Fitting a nanobody to a YCII-related protein

A lysine projects from a strand of the target, placing a positive charge among the aromatic and aliphatic side chains of the binding site. The target is a YCII-related domain-containing protein from Actinomycetes, and the binder is a nanobody.

Target sequence: MAKYVLLKHYRGAPAGVNDVPMEQWSERDVADHLQYMEDFAERLRESGEFVDSLALSDRGTFVRYDGVGRPPLTDSAALDAKDLVAGWMIIDVADHDRALELAAELSAEPGKDGEPIHEWLELRPVLG

Starting nanobody: QWQLVESGGGLVQAGGSLRLSCTASGFTISKFDLGWYRQTAGNEREWVALIESGGITSYADSVKGRFTISRDNAKNTVYLQMNSLKPEDTAVYYCTALMAVPGFDVLLYWGQGTPVTVSS

Predicted structure:
Amino acid sequence: MAKYVLLKHYRGAPAGVNDVPMEQWSERDVADHLQYMEDFAERLRESGEFVDSLALSDRGTFVRYDGVGRPPLTDSAALDAKDLVAGWMIIDVADHDRALELAAELSAEPGKDGEPIHEWLELRPVLG
Amino acid sequence: QWQLVESGGGLVQAGGSLRLSCTASGFTISKFDLGWYRQTAGNEREWVALIESGGITSYADSVKGRFTISRDNAKNTVYLQMNSLKPEDTAVYYCTALMAVPGFDVLLYWGQGTPVTVSS
């Protein structure tokens, strides 16, 4: 068994196919997308492959220690200026091939008119 | 169809004020984090302000003390009060709505934008 992190990014990796903004999706398109995501997570819970997941804000703050008695230095990350993580899922799977299968299945999530989004996902092994 | 519609943009003199509004249709904003971005020609969109579903606010350094974000869930509307406007605030302003969904995904909606011009 090996642990991996699946990462979604707000800006995404290089352009996918059928990159239609959510503003153009019907209510049915949104509902189908949400159902797919819930079903995916539930199947992984049933198989024991799901560890944890979170969605993240489109806003981040970089923080740096500035010395004793000084407030921290901060720098705000903007969605358009940085490749910000939109969410992560930790999976515990038999091998890398299984991780690739799950990432591909997730990348096929439905978007506009039920068509697969073809979203690029980052798959990163957990050290240790 | 889920949409965000901005209004209240326009031409204003430096030192003046504007109040932008953004009304959601097709969904209720109560569970969404709401925000404002702005964009000048040839540049990427710049984050301006955020108000979380729980009411916590945050601002870009360039607008702190001058801009105030607020929400009225009963009117399904988010506002940006812009005071002490400067020519560098000239941009197209976009509102956003963001909510977490199962499986680490997000719903992120953008309005079409409302132009703001601050003359010197």

Residues are numbered sequentially along each chain, with no antibody scheme. That lysine is K8, and it forms a salt bridge with D105 in the nanobody's CDR3 loop. This loop supplies most of the starting contacts, while the framework reaches the target's R11, E23, D58 and R59, among others. Every structure here is computed, and each change in binding is a prediction that no experiment has measured. Each step makes its swaps in the binder's CDR3, starting from the best design so far.

1. What happens if we swap L to K at position 108 and Y to F at position 109? The leucine rests against the target's Y10, and the tyrosine against its M22 and E23. The new design is predicted to bind more tightly, and both swaps are carried forward. K108 trades Y10 for a salt bridge with target D58, while F109 stays on M22. The added charge pair is a plausible cause, though the two swaps are not tested separately.

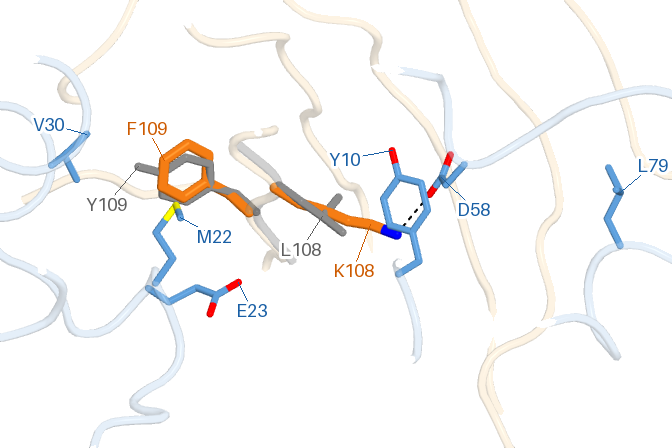
L to K at position 108 and Y to F at position 109 near target Y10, M22, E23 and D58, with old side chains gray, new ones orange and target residues blue. These views use one predicted model apiece and draw its polar contacts as dashes; the description keeps to bonds found in a majority of the models.

2. How about L to V at position 98 with L to F at position 107? L98 lies against target S57, and L107 against M22 and L34. This pair is expected to reduce affinity and is dropped. V98 only grazes target Y10, while F107 keeps the leucine's partners and adds V30 and H33. The valine may be too short, the ring may fit poorly despite its reach, or both.

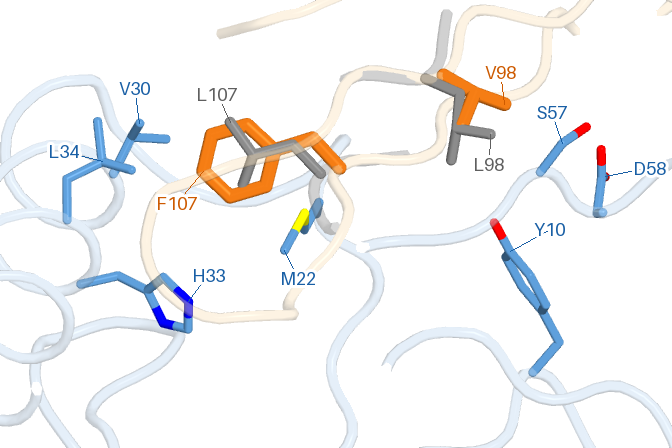
L to V at position 98 and L to F at position 107, with target Y10, M22, V30, H33, L34 and S57.

3. A100 only just reaches the target's A55, so what comes of A to M at position 100? Predicted binding is much weaker, and the alanine stays. The methionine does settle against A55, and binder V101 gains target M37, while binder L98 loses S57. These small shifts do not explain so large a loss.

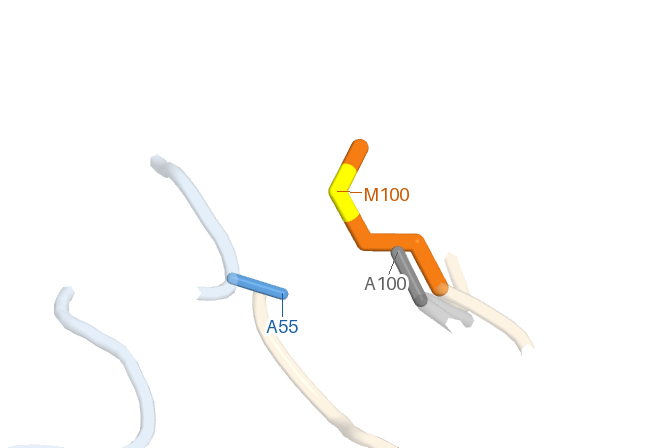
A to M at position 100, beside target A55.

4. What follows from F to G at position 109, where the ring lies on target M22? The variant is predicted to bind more weakly, so F109 remains. Glycine merely brushes M22 and E23, although binder V101 again picks up target M37. Removing the ring probably gives up useful hydrophobic packing and may loosen the end of the loop.

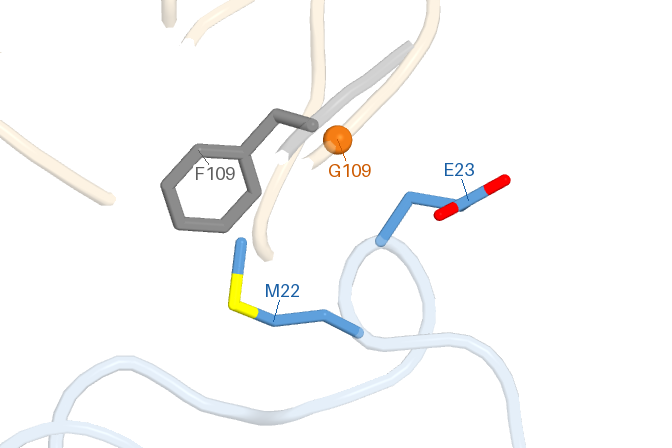
F to G at position 109, with target M22 and E23.

5. What does L to V at position 107 do, given that the leucine touches target M22 and L34? It is expected to reduce affinity, and we keep the leucine. Valine holds on to M22 but loses L34. Being a carbon shorter, it seems unable to span this hydrophobic patch.

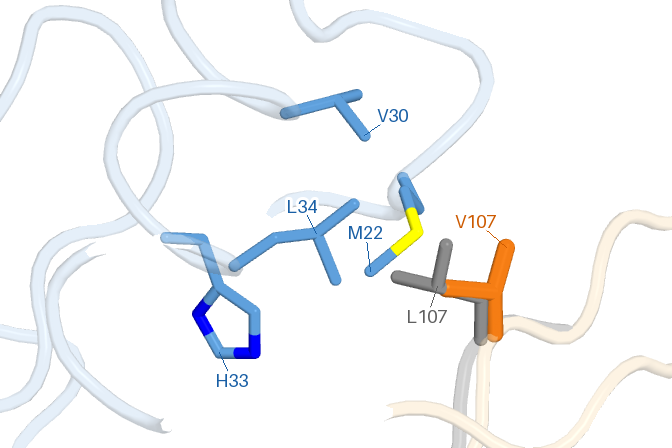
L to V at position 107, among target M22, V30, H33 and L34.

6. P102 sits against E38 on a target helix, so how does P to A at position 102 fare? The nanobody is predicted to bind more tightly, and this becomes the best design so far. A102 touches M37 as well as E38, and its backbone hydrogen-bonds to E38. Next door, binder G103 gains backbone-to-backbone hydrogen bonds with target L54 and A55, while binder F104 leaves L6, K8 and G87 and meets M37. Proline has no amide hydrogen and restricts the backbone, so alanine probably both supplies a donor and lets the loop settle against the target strand.

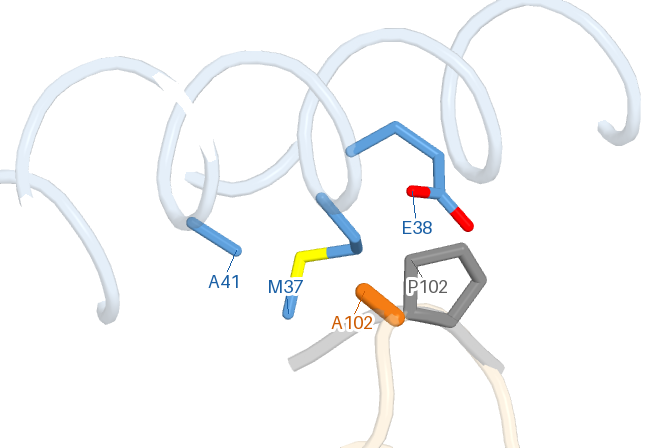
P to A at position 102, with target M37, E38 and A41.

7. What if we combine L to F at position 98 with D to N at position 105? L98 now contacts target Y10, S57 and D58. D105 pairs with K8, hydrogen-bonds to H33 and touches M37, but lies near the like charge of target E109. The combination is expected to reduce affinity and is set aside. N105 retains H33 and M37 but offers K8 a hydrogen bond in place of the salt bridge, and F98 only skims S57 and D58. Either the lost charge or the poorer packing could be responsible.

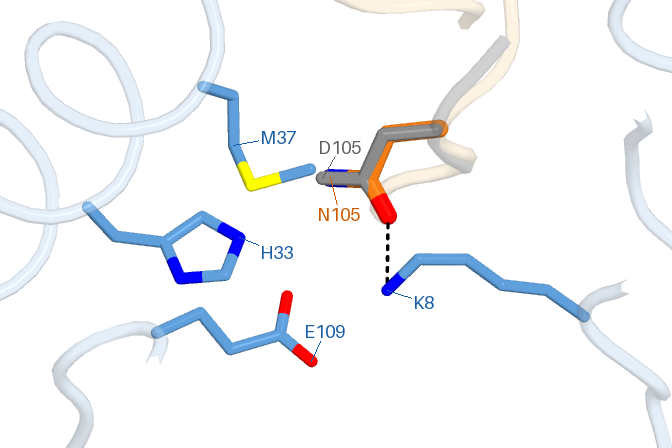
D to N at position 105, with target K8, H33, M37 and E109.

8. Where do A to R at position 102 and K to S at position 108 take us? The alanine touches target M37 and E38, bonding to the latter through its backbone, and the lysine pairs with D58. Weaker binding is predicted, so neither swap stays. R102 forms a salt bridge with E38, but loses the backbone bond and approaches the target's positive R45. S108 gives up D58 and hardly reaches M22 and E23. The new charge pair apparently cannot repay these costs.

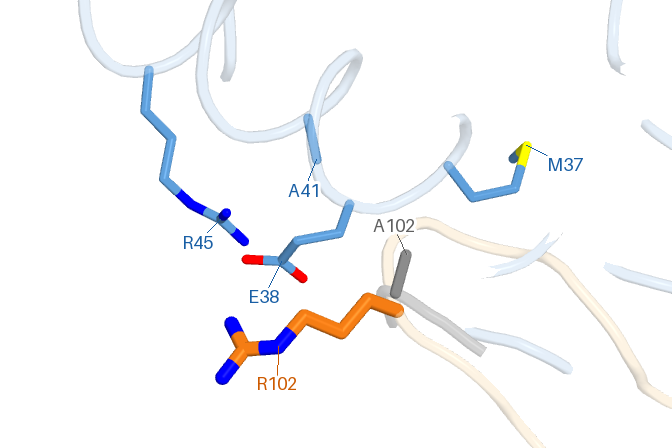
A to R at position 102, with target M37, E38, A41 and R45.

9. What would you expect from G to V at position 103 with F to Q at position 104? The glycine's backbone bonds to target S53, L54 and A55, and the phenylalanine nestles among M37, F40, M89 and L106. This design is predicted to bind more weakly and is discarded. V103 keeps the S53 bond and touches M37, A41 and M89, but the bonds to L54 and A55 disappear. Q104 lies against K8, G87 and W88 and bonds to the backbone of M89. Lost strand pairing and lost aromatic packing are both likely contributors.

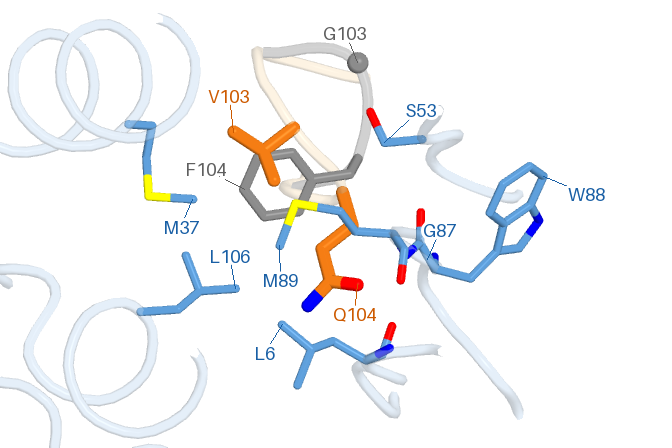
G to V at position 103 and F to Q at position 104, with target M37, S53, G87, W88, M89 and L106.

10. V106 meets target Y10, A55 and A86, so what does V to L at position 106 bring? Affinity is expected to fall, and the valine is retained. Leucine touches the same residues, but binder G103 loses its bond to S53, L98 loses S57, and F104 gains K8, S53 and L54. The longer side chain may nudge the rest of the loop out of place.

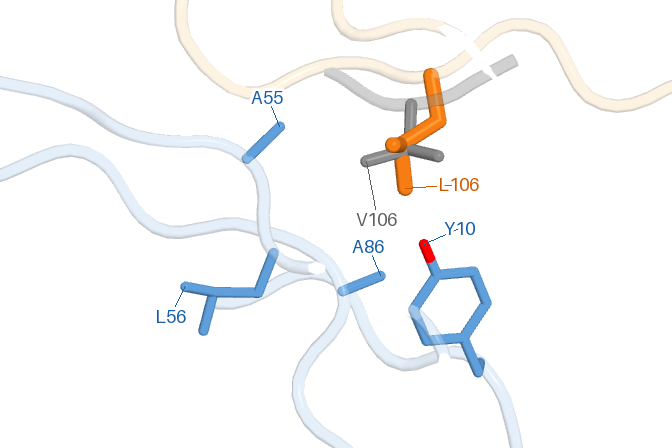
V to L at position 106, with target Y10, A55, L56 and A86.

11. And L to Q at position 98 together with V to P at position 106? Both old residues touch target Y10, with L98 also on S57 and D58, and V106 on A55 and A86. The result is predicted to bind more weakly and is not kept. Q98 replaces the leucine's packing with a hydrogen bond to Y10, and P106 loses A55. In the framework, L50 leaves target R59, and E44 nears the like charge of target D80. The polar contact probably falls short of the packing surrendered.

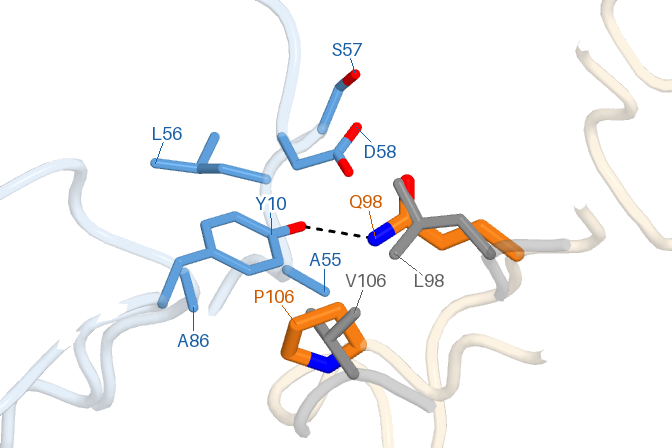
L to Q at position 98 and V to P at position 106, with target Y10, A55, S57, D58 and A86.

12. How does the design respond to L to W at position 107, where leucine bridges target M22 and L34? The swap is expected to reduce affinity, so L107 stands. Tryptophan keeps both partners and adds V30, yet binder Q1 loses its bond to the backbone of target E23, and A102 its packing against E38. Since valine also fares worse here, the patch seems to suit an intermediate size.

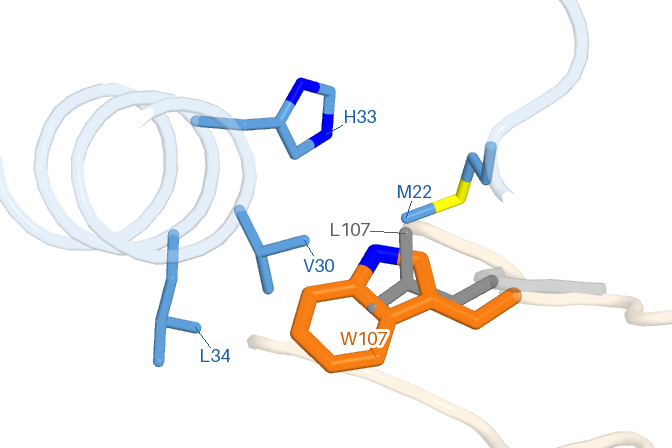
L to W at position 107, among target M22, V30, H33 and L34.

13. What about D to R at position 105 with V to I at position 106? The aspartate engages target K8, H33 and M37 with E109 nearby, and the valine covers Y10, A55 and A86. This variant is predicted to bind far more weakly and is rejected. R105 makes salt bridges with target E109 and E119 but brings its positive charge close to K8 and loses the H33 bond. I106 retains only A55. Repulsion from K8 and thinner packing plausibly outweigh the new bridges.

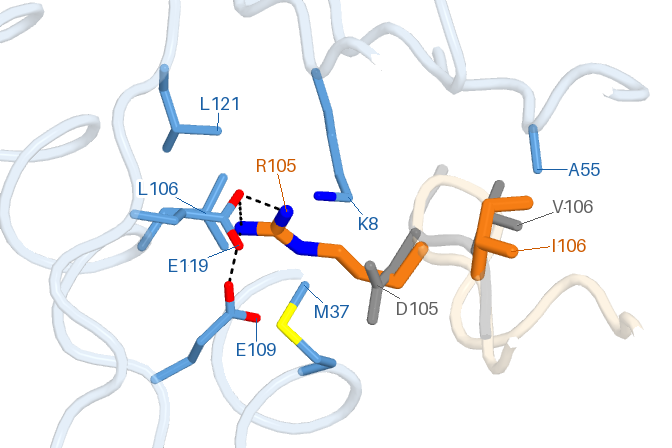
D to R at position 105 and V to I at position 106, with target K8, M37, A55, E109 and E119.

14. Which way do V to T at position 101 and A to R at position 102 move things? V101 leans on target L34 and M37, and A102 on M37 and E38. Together they are expected to reduce affinity, and both are left behind. T101 touches only L34 and R102 only E38, this time without a salt bridge. Binder G103 also loses its bonds to L54 and A55, suggesting that the loop has slipped from the seat it took in step 6.

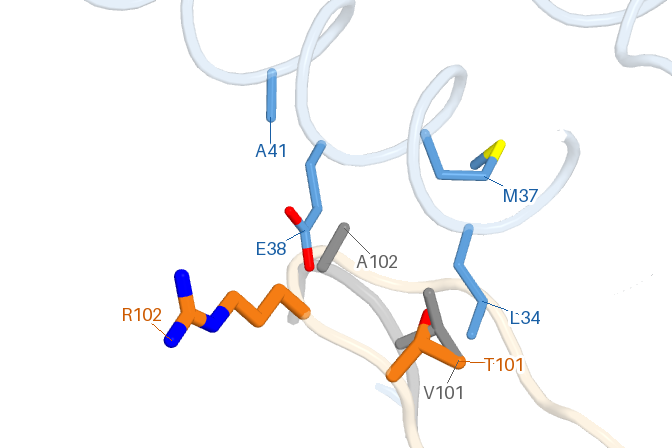
V to T at position 101 and A to R at position 102, with target L34, M37, E38 and A41.

15. What results from D to Q at position 105 plus L to V at position 107? D105 has its salt bridge to target K8 and its bond to H33, while L107 spans M22 and L34. The prediction is weaker binding, leaving the best design so far unchanged. Q105 hydrogen-bonds to K8 and touches M37, but lacks the salt bridge and the H33 bond, and V107 again misses L34. That valine is unfavorable alone in step 5, so the glutamine's share is uncertain.

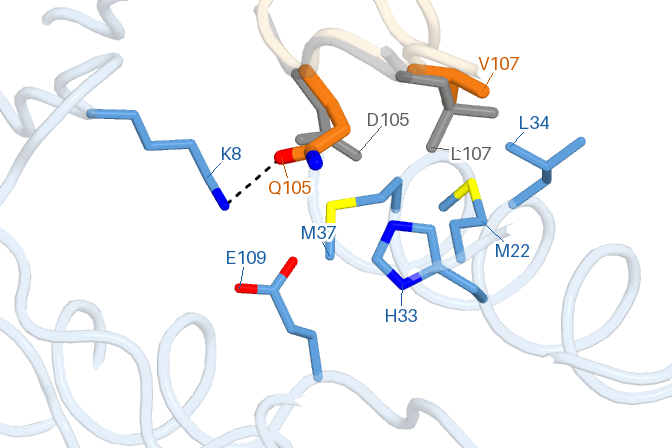
D to Q at position 105 and L to V at position 107, with target K8, M22, H33, L34 and M37.

16. Binder D105 and K108 pair with target K8 and D58 respectively, so what happens with D to I at position 105 and K to M at position 108? Affinity is expected to drop sharply, and both charged residues stay. I105 still rests on K8 and M37, and M108 turns to Y10, but the salt bridges and the H33 bond are gone. Hydrophobic contact appears to be a poor substitute when it leaves target charges without their counterparts.

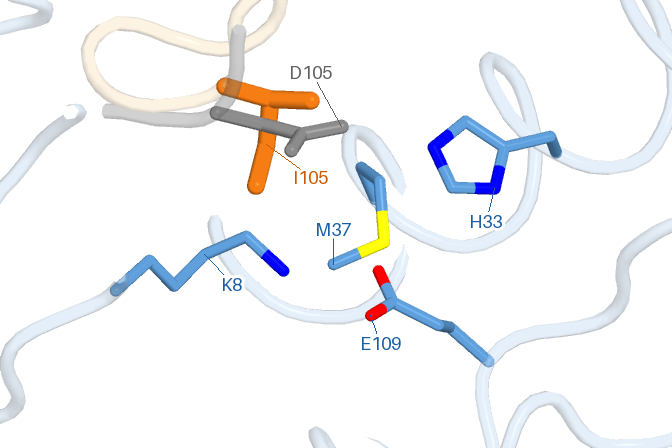
D to I at position 105, with target K8, H33, M37 and E109.

17. How do A to R at position 102 and V to P at position 106 behave together? The alanine contacts target M37 and E38, and the valine Y10, A55 and A86. The design is predicted to bind much more weakly and goes no further. R102 forms a salt bridge with E38 but gives up the alanine's packing and backbone bond, while P106 loses A55. A bulky residue and a backbone constraint in the same loop may distort it, though their effects cannot be separated.

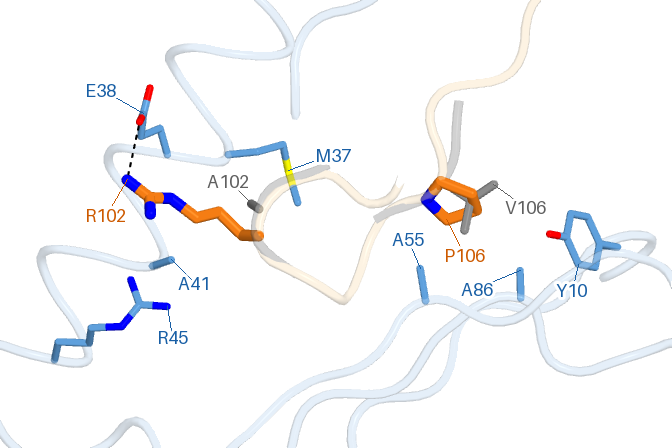
A to R at position 102 and V to P at position 106, with target Y10, M37, E38, A55 and A86.

18. What is the effect of V to L at position 101, where valine lies against target L34 and M37? The swap is expected to reduce affinity greatly, so V101 is kept. Leucine touches only L34, binder A102 also loses M37, and G103 no longer bonds to L54 and A55. Binder F104 returns to L6, K8 and G87. A seemingly conservative swap thus appears to undo much of the arrangement from step 6.

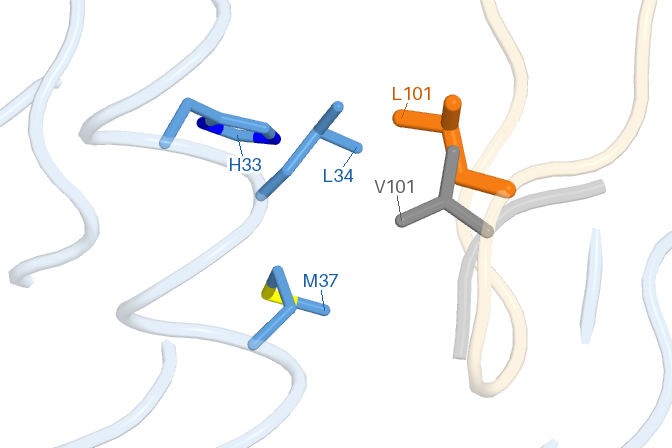
V to L at position 101, with target H33, L34 and M37.

The best design overall carries P to A at position 102, L to K at position 108 and Y to F at position 109. It is predicted to bind far more tightly than the starting nanobody, with moderate confidence in the modelled interface.

Final nanobody: QWQLVESGGGLVQAGGSLRLSCTASGFTISKFDLGWYRQTAGNEREWVALIESGGITSYADSVKGRFTISRDNAKNTVYLQMNSLKPEDTAVYYCTALMAVAGFDVLKFWGQGTPVTVSS

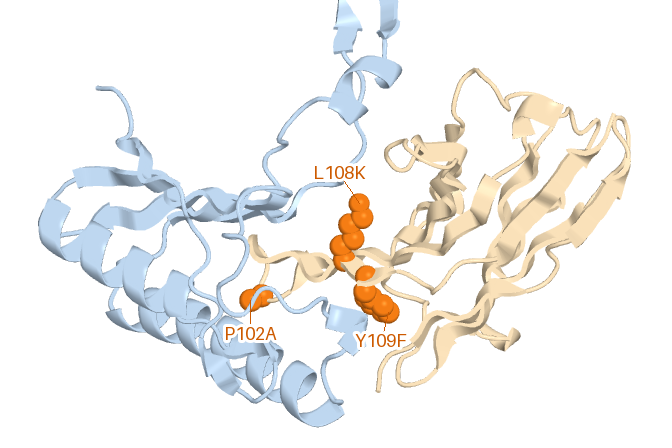
The whole final complex, with the target pale blue, the binder pale orange and the side chains that differ from the start as orange spheres.

So what does this target want from a binder? The predictions favor a CDR3 that answers its charges, with aspartate at position 105 facing target K8 and H33, and lysine at 108 facing D58. They also favor alanine at 102 and glycine at 103, where the backbone can bond to the target's E38 and to its strand from S53 to A55.

Around these, they favor hydrophobic side chains of closely matched size: valine at 101 on target L34 and M37, valine at 106 on Y10, A55 and A86, and leucine at 107 across M22 and L34. Leucine at 98 lies by target Y10 and S57, phenylalanine at 104 among M37, F40, M89 and L106, and an aromatic ring at 109 on M22. The preferences at 98, 103, 104, 105 and 108 are less certain because they rest on paired swaps.

The predictions argue against enlarging the binder's residues at 100, 101 or 106, resizing 107, or removing the ring at 109. Designs with proline or arginine at 102, or without the negative charge at 105, also fare worse. An added contact or salt bridge seems a poor bargain here if it costs the loop its existing charge pairs, packing or backbone hydrogen bonds.